# Tuning a nanobody against a bacterial DUF4180 protein

The target is a bacterial protein containing a DUF4180 domain, and the binder is a nanobody (VHH) of 122 residues. Every structure here is modelled, and every change in binding is a computed judgment of the interface, with nothing measured.

Target sequence: MEIIEHSLKGIKVAEVISNEIIIQNLEDAIDLMGNIYYQGFDKLILYQKNITADFFDLKTKLAGDILQKFAQYQLPLIIIGDFSIYSSKSLNDFIYESNQGRQVRFQSSLNEALNVL

Starting design: QVQLVESGGGLVQPGGSLRLSCAASGFTGDLEIYGWYRQAPGKQRELVARFVRGVGTGYADSVKGRFTISGDNAKNTVYLQMNSLKPEDTAVYYCNALKDSPNAGPEDNGYWGQGTQVTVSS

Modelled complex:
């Protein structure tokens, strides 16, 4: 796992780079958040391919549990991916509502993710 | 077809500096992310710096404060200024360029140069 630091407008953003699933479960998310938090990052960028598919199945409640932890750390999360592959109405509604706020955003590119700071 | 050509590698003493160049040619207009990667013998290739056109730059912790990535859009060229070089920086350095997409990683899409050797040794 590699972390690329972006410094934009006085904000320190962590982009996680990996060829593997970084978040399989809640414990993995807590470990990552702790690492990012102690390094003084203000925001975290993760790629969809590095997150277990169970996150995107709202019936598992994994997304809710993980995002509650990001809220507790006050660490905004951006997930980059192709979300058009999902047909679930509840997931699509969740993505839409999330993108109206600041705690979690779902973006289709790194440029967009860096520009929503 | 897009081609990337790296230059500027060589042998340098610890504490020295080198400037790598990556010249892009062909249909480059939709390439928005440039990166410098390195691969030491027996190691996996690792991303050390990103240049995102119109947005900014990012760095791996191992090179932050020592390496600077920059771009010249008029010349379709990206540079890596490497200062305070250490023996651990010895590697083949590769330039990579890609569209900005959900799969903005080296394994999914993009173009690679042939690489340039950097050797930091007394």
């Amino acid at each position: 796992m590699e972390i690329i630091e972006h410094s934009l407008k006085g904000i320190k953003v962590a982009e996680v780079i990996s060829n593997e699933i970084i978040i399989q479960n809640l414990e993995d998310a807590i470990d990552l958040m702790g690492n990012i938090y102690y390094q003084g990052f203000d925001k975290l960028i993760l790629y969809q391919k590095n997150i277990t598919a169970d996150f995107f199945d709202l019936k598992t409640k994994l997304a809710g549990d993980i995002l509650q932890k990001f809220a507790q750390y006050q660490l905004p999360l951006i997930i980059i991916g192709d979300f058009s592959i999902y047909s679930s109405k509840s997931l699509n509604d969740f993505i839409y509502e999330s993108n109206q706020g600041r705690q979690v955003r779902f973006q289709s590119s790194l440029n967009e993710a860096l520009n929503v700071l | 077809q897009v081609q990337l050509v790296e230059s500027g590698g060589g042998l340098v003493q610890p504490g020295g500096s080198l400037r790598l160049s990556c010249a892009a040619s062909g249909f480059t207009g939709d390439l928005e992310i440039y990166g410098w990667y390195r691969q030491a013998p027996g190691k996996q290739r690792e991303l050390v710096a990103r240049f995102v056109r119109g947005v900014g730059t990012g760095y791996a912790d191992s090179v932050k404060g020592r390496f600077t990535i920059s771009g010249d859009n008029a010349k379709n060229t990206v540079y890596l200024q490497m200062n305070s070089l250490k023996p651990e920086d010895t590697a083949v350095y590769y330039c990579n360029a890609l569209k900005d997409s959900p799969n903005a990683g080296p394994e999914d899409n993009g173009y690679w140069g042939q690489g340039t050797q950097v050797t930091v040794s007394s």

Residues are numbered sequentially along each chain, without an antibody numbering scheme.

In the starting design, CDR2 runs beside a strand of the target, where the backbone of the binder's Tyr59 hydrogen-bonds to that of Glu5. From the nanobody framework, Lys64 forms a salt bridge with the same glutamate and Leu47 rests on the target's Ile4 and Ile17. The target's helical Leu110 meets Ile33 of CDR1 and Arg50 of CDR2, and the arginine also pairs with the target's Glu15. In CDR3, Asp100 accepts hydrogen bonds from the backbone of the target's Leu110 and Asn111, while Pro102 lies against target loop residues Gly81, Asp82 and Ser108.

Each replacement is made in the nanobody. Each design is built from, and compared with, the working design, meaning the most favorable one up to that point.

1. The combination G58N, D100R and P102T is predicted to bind much worse, and the starting design is kept. The model finds no reliable placement for the variant, so only the old contacts offer clues. The binder's Asp100 has a carboxylate suited to the backbone NH groups of the target's Leu110 and Asn111, a role arginine cannot fill. Asparagine also adds bulk at position 58 in CDR2, and threonine removes the rigid ring at 102 in CDR3. Any of these could contribute.

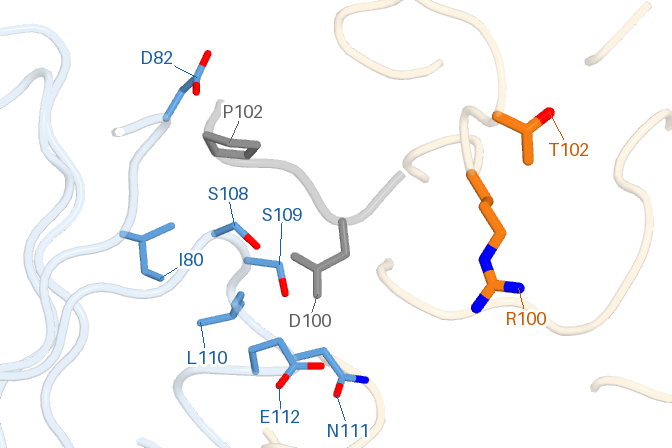
D100R and P102T near the target's Asp82, Ser108, Leu110 and Asn111, laid onto the earlier pose, with old side chains gray, new ones orange and target residues blue. Each close-up shows one of several predicted models, with close polar atoms joined by dashes; the text counts only contacts that most of the models share.

2. With Y59R, S101D and P102I, computed binding goes down, and the replacements are dropped. The binder's Arg59 keeps the backbone bond to the target's Glu5. In CDR3, Asp101 only grazes the target's Ser108 and Ser109, as serine did, while Ile102 retains the proline's packing and adds a backbone hydrogen bond to Ser108. The neighboring Asp100 stops packing on Ser109, but these small shifts do not clearly explain the decline.

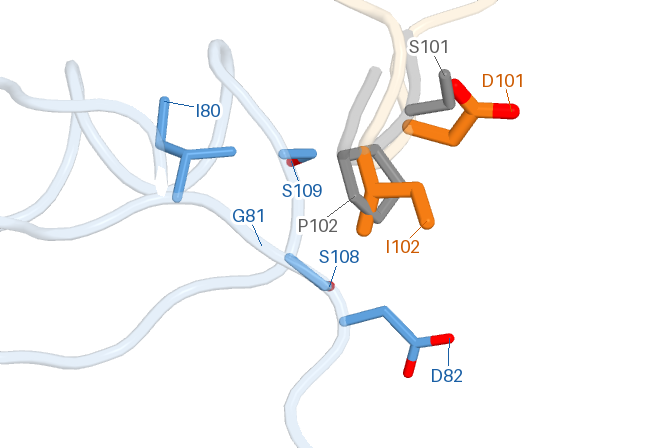
P102I and S101D beside the target's Gly81, Asp82, Ser108 and Ser109.

3. Together, G58R, Y59K and S101G are predicted to weaken binding greatly, so the working design is unchanged. No dependable complex emerges. The binder's Gly58 lies against the target strand from Ile4 to His6, and a long arginine there might push the chains apart, breaking the adjacent backbone bond at position 59. The effects of the three replacements cannot be separated here.

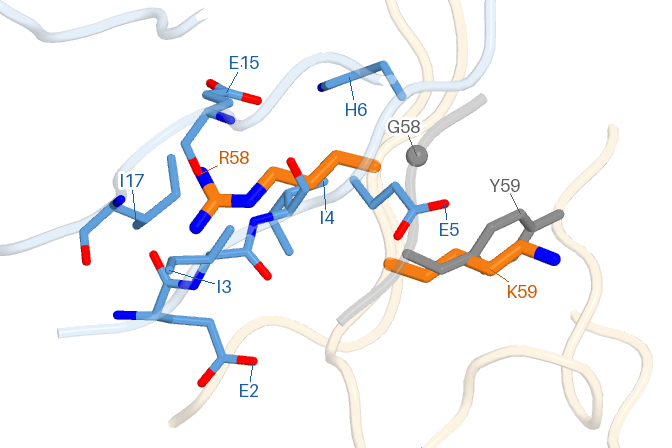
G58R and Y59K, laid onto the earlier pose, along the target's Ile4, Glu5 and His6.

4. Y59T alone is predicted to bind better and becomes the working design. Threonine keeps the CDR2 backbone bond to the target's Glu5, which needs no aromatic ring. Elsewhere, the binder's Val52 now packs on Leu110 and its Glu46 on Glu2, while Asp100 gives up a hydrogen bond to the target's Ser109. Threonine favors strand conformations and may help CDR2 settle, although its own contact is unchanged.

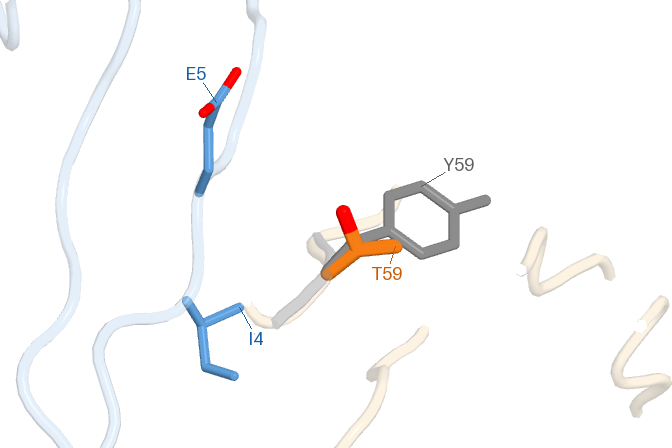
Y59T next to the target's Ile4 and Glu5.

5. S101G raises computed binding, and this replacement is carried forward with Thr59. Serine at this CDR3 position only brushed the target's Ser108, whereas glycine lies lightly against Ile80, Ser108, Ser109 and Leu110. Farther along the loop, the binder's Ala104 gains contact with the target's Tyr47. Losing the side chain probably lets CDR3 sit closer or bend more comfortably. It also suggests that S101G was not the trouble in design 3.

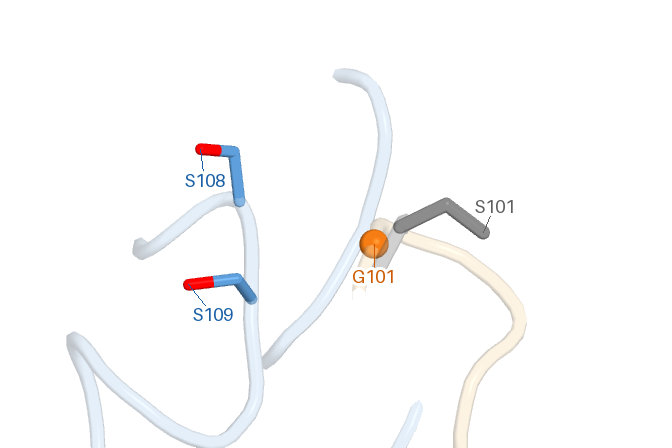
S101G beside the target's Ser108 and Ser109.

6. G101I is predicted to bind far worse, so glycine stays. Isoleucine skims only the target's Ser108. The binder's Pro102 gains contact with that serine, but Asp100 loses its packing on Leu110 and Pro106 its packing on Lys49. The binder's Asp61 also comes near the like-charged Glu5 of the target. A bulky, branched residue appears to displace the loop without finding a pocket to fill.

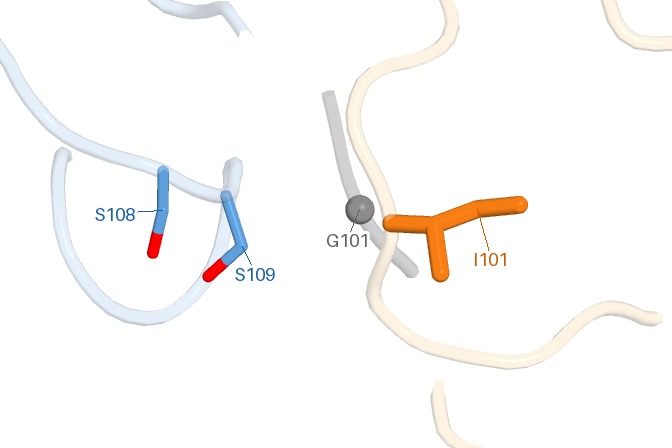
G101I beside the target's Ser108 and Ser109.

7. With I33L, computed binding falls sharply, and the replacement is discarded. The original isoleucine in CDR1 packs on the target's Leu110, while the leucine variant cannot be placed with confidence. The two side chains are equally large and similarly hydrophobic, but isoleucine branches closer to the backbone. Shape therefore seems to matter, either for meeting Leu110 or for supporting the nanobody's own loops.

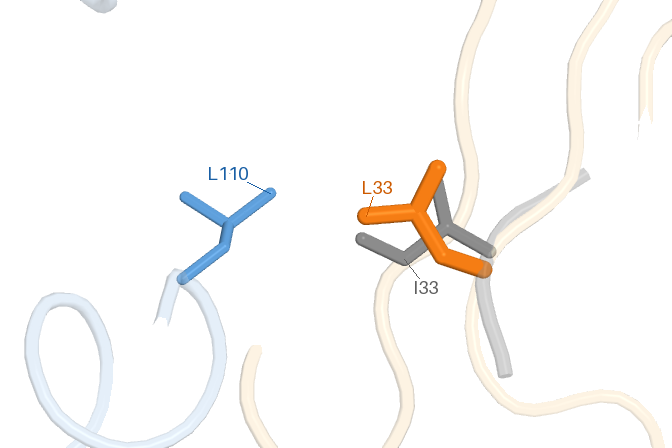
I33L, laid onto the earlier pose, facing the target's Leu110.

8. The set Y34F, R53L and T59Y is predicted to strengthen binding and becomes the working design, with Gly101 retained. Position 34 in CDR1 has no lasting contact with the target before or after. In CDR2, Leu53 grazes the target's Asn111 just as arginine did, and the restored Tyr59 keeps the backbone bond to Glu5. The contacts do not explain the gain, and no single replacement can be credited. The advantage of threonine in design 4 may depend on the surrounding sequence.

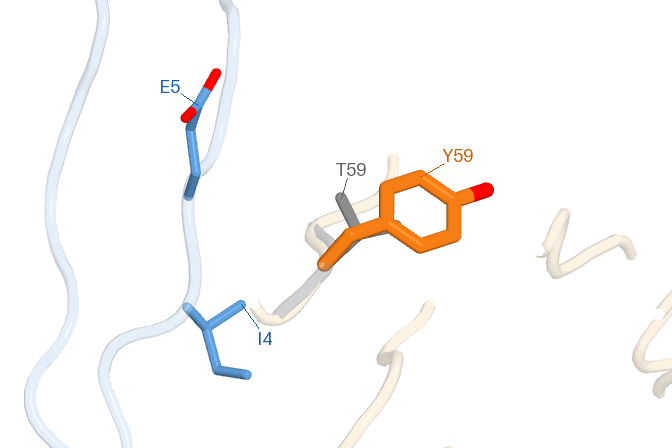
T59Y next to the target's Ile4 and Glu5.

9. G58Y is predicted to weaken binding severely, and Gly58 is kept. The model no longer settles on a binding position. Because this replacement comes alone, it shows directly that this CDR2 site is sensitive. Glycine probably allows a close approach to the target's Ile4, Glu5 and His6 that an aromatic ring obstructs, and the same crowding could account for designs 1 and 3.

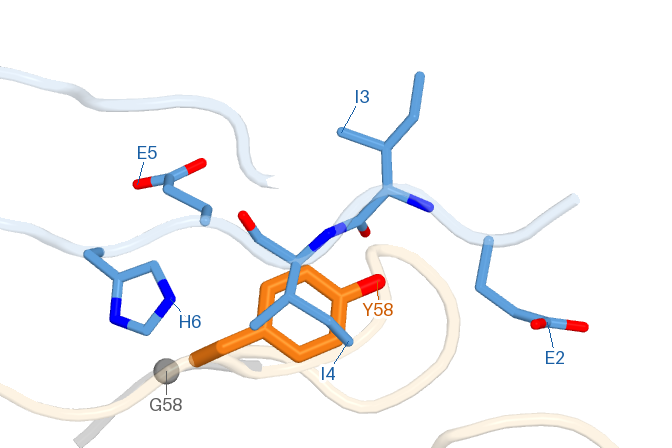
G58Y, laid onto the earlier pose, against the target strand from Glu2 to His6.

10. Combining P102A, E107D and D108N in CDR3 lowers computed binding greatly, and none is retained. Alanine loses the proline's packing on the target's Gly81 and Asp82. Asp107 hydrogen-bonds to the target's Asn19 but gives up the packing on Ile17 that the longer glutamate provided, and Asn108 loses the aspartate's bond to Asn19. The binder's Pro106 moves onto Ile17 and Asn19, while Val52 leaves Leu110. The new contacts apparently cannot make up for those lost across the loop.

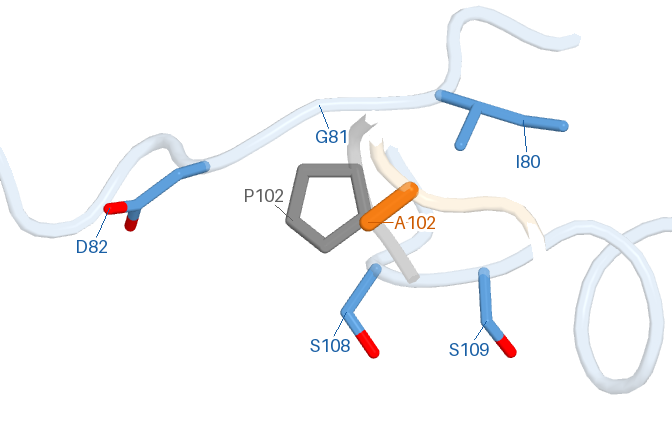
P102A among the target's Ile80, Gly81, Asp82, Ser108 and Ser109.

11. A design carrying T57I, D100R and E107R is predicted to bind much worse and is set aside. Its position on the target is uncertain. Thr57 in CDR2 had only glancing contacts, but both CDR3 acids were engaged, Asp100 with the backbone of the target's Leu110 and Asn111, and Glu107 with Ile17 and Asn19. The charge reversals are the likelier causes, and D100R is shared with design 1, though neither is tested alone.

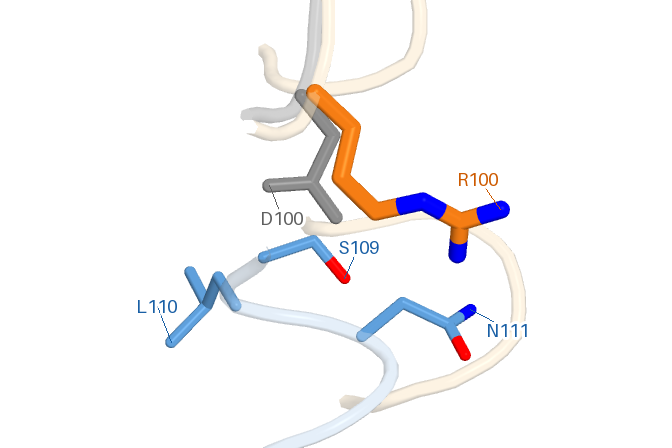
D100R, laid onto the earlier pose, near the target's Ser109, Leu110 and Asn111.

12. Computed binding drops steeply with G58A, Y59E and G101L, leaving the working design as it is. Again the model offers no trustworthy arrangement. The variant adds side chains at both closely fitting glycines, in CDR2 and CDR3, and introduces an acid beside the target's Glu5. Crowding would agree with designs 6 and 9, but this combination cannot show whether alanine alone is too large at position 58.

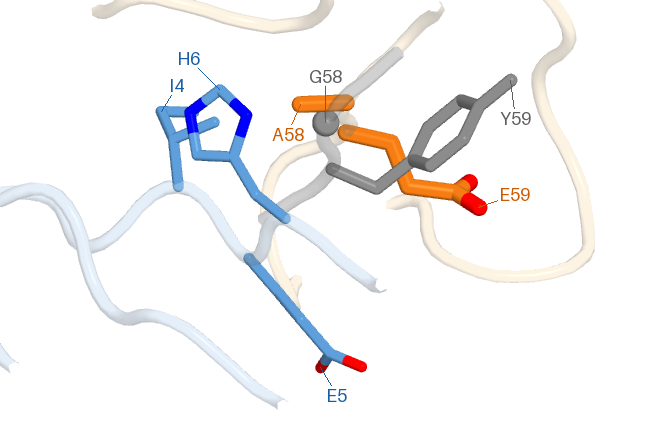
G58A and Y59E along the target's Ile4, Glu5 and His6.

13. R50Y, Y59M and P102I together are predicted to bind far worse and are not adopted. No well-defined complex is obtained. The binder's Arg50 packs on the target's His6 and Leu110 and forms a salt bridge with Glu15, a charge pairing that tyrosine cannot supply. That loss is a reasonable suspect, since design 2 stayed in place with Ile102 and another residue at position 59.

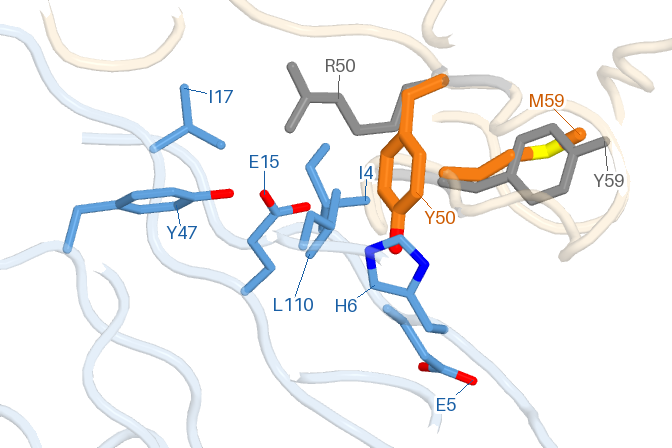
R50Y and Y59M, laid onto the earlier pose, near the target's Glu5, His6, Glu15 and Leu110.

14. The replacements L53G, T57I and G105Q are predicted to weaken binding, and the working design stands. Positions 53 and 57 in CDR2 remain in only faint contact with the target. In CDR3, Gln105 does much more than glycine, packing on the target's Ile17 and Tyr47 and hydrogen-bonding to Asn50 and the backbone of Ser18. However, the binder's Glu107 loses its backbone bond to Asn19, and Glu46 its packing on Glu2. Added contacts may come at the expense of the existing fit, though the cost could also lie in CDR2.

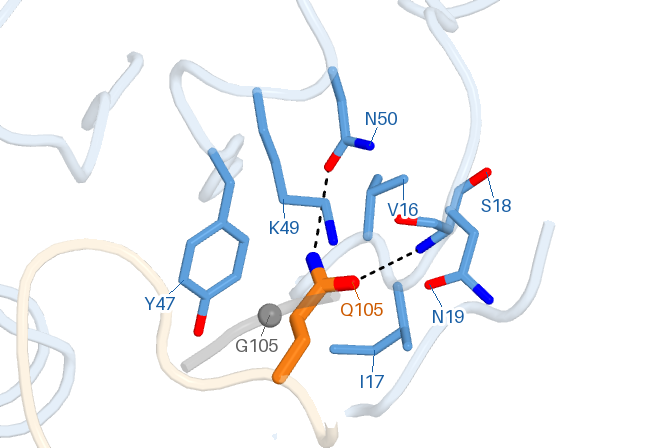
G105Q among the target's Ile17, Ser18, Asn19, Tyr47 and Asn50.

15. With R50F, G58T and P102V, computed binding goes down by a wide margin, and all are dropped. The model cannot position this variant reliably. Phenylalanine removes the charge that paired with the target's Glu15, threonine adds a branch beside the target strand, and valine replaces the proline lying on Gly81 and Asp82. The result agrees with earlier changes at these sites without singling one out.

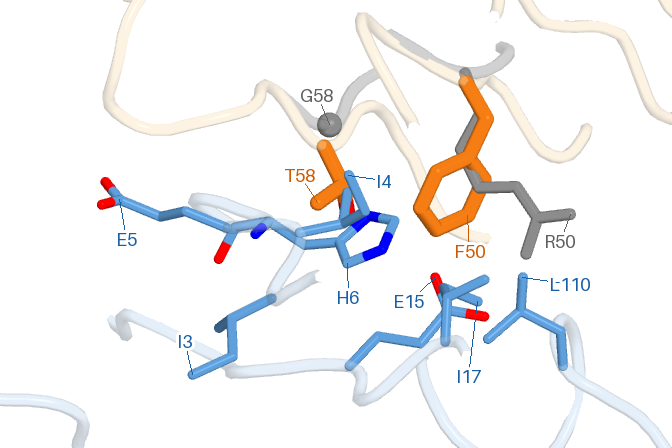
R50F and G58T, laid onto the earlier pose, near the target's Ile4, His6, Glu15 and Leu110.

16. I33T is predicted to bind much worse, so isoleucine remains in CDR1. Threonine branches near the backbone too, but it is smaller and polar, and hardly reaches the target's Leu110. The binder's Val52 gains contact with Asn111, while Val55 loses it, Asp100 stops packing on Ser109 and Glu46 on Glu2. Taken with design 7, this suggests that position 33 needs both the hydrophobic bulk and the shape of isoleucine.

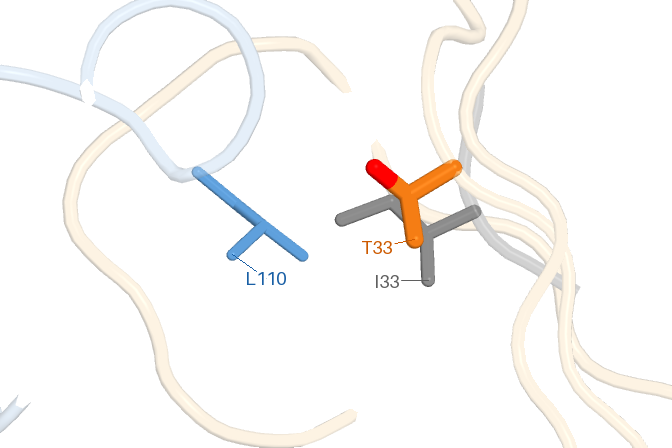
I33T facing the target's Leu110.

The best design overall is design 8, which differs from the start by Y34F, R53L and S101G. It is predicted to bind far better than the starting design, and its interface is modelled with confidence.

Final design: QVQLVESGGGLVQPGGSLRLSCAASGFTGDLEIFGWYRQAPGKQRELVARFVLGVGTGYADSVKGRFTISGDNAKNTVYLQMNSLKPEDTAVYYCNALKDGPNAGPEDNGYWGQGTQVTVSS

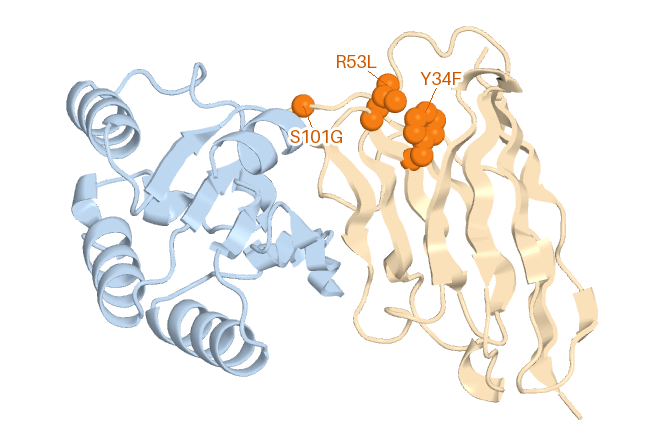
The whole final complex, with the target pale blue, the binder pale orange and side chains that differ from the start as orange spheres.

The predictions favor a binder that surrounds the target's Leu110 with hydrophobic groups, notably Ile33 and Val52, while Val55 covers Leu8 and Leu114 and Leu47 covers Ile4 and Ile17. Along the target strand, they favor glycine at binder position 58 and a backbone hydrogen bond from position 59, where tyrosine or threonine can serve. Arg50 and Lys64 supply positive partners for the target's Glu15 and Glu5. In CDR3, the preferred arrangement has Asp100 bonded to the backbone of Leu110 and Asn111, glycine at 101, Pro102 on Gly81 and Asp82, and Glu107 and Asp108 beside Asn19.

The clearest things to avoid, each modelled alone, are a bulky side chain at binder position 58 or 101 and the exchange of Ile33 for leucine or threonine. Replacing Arg50, Asp100, Pro102 or the acids at 107 and 108 also looks unfavorable, although that evidence comes only from combined replacements.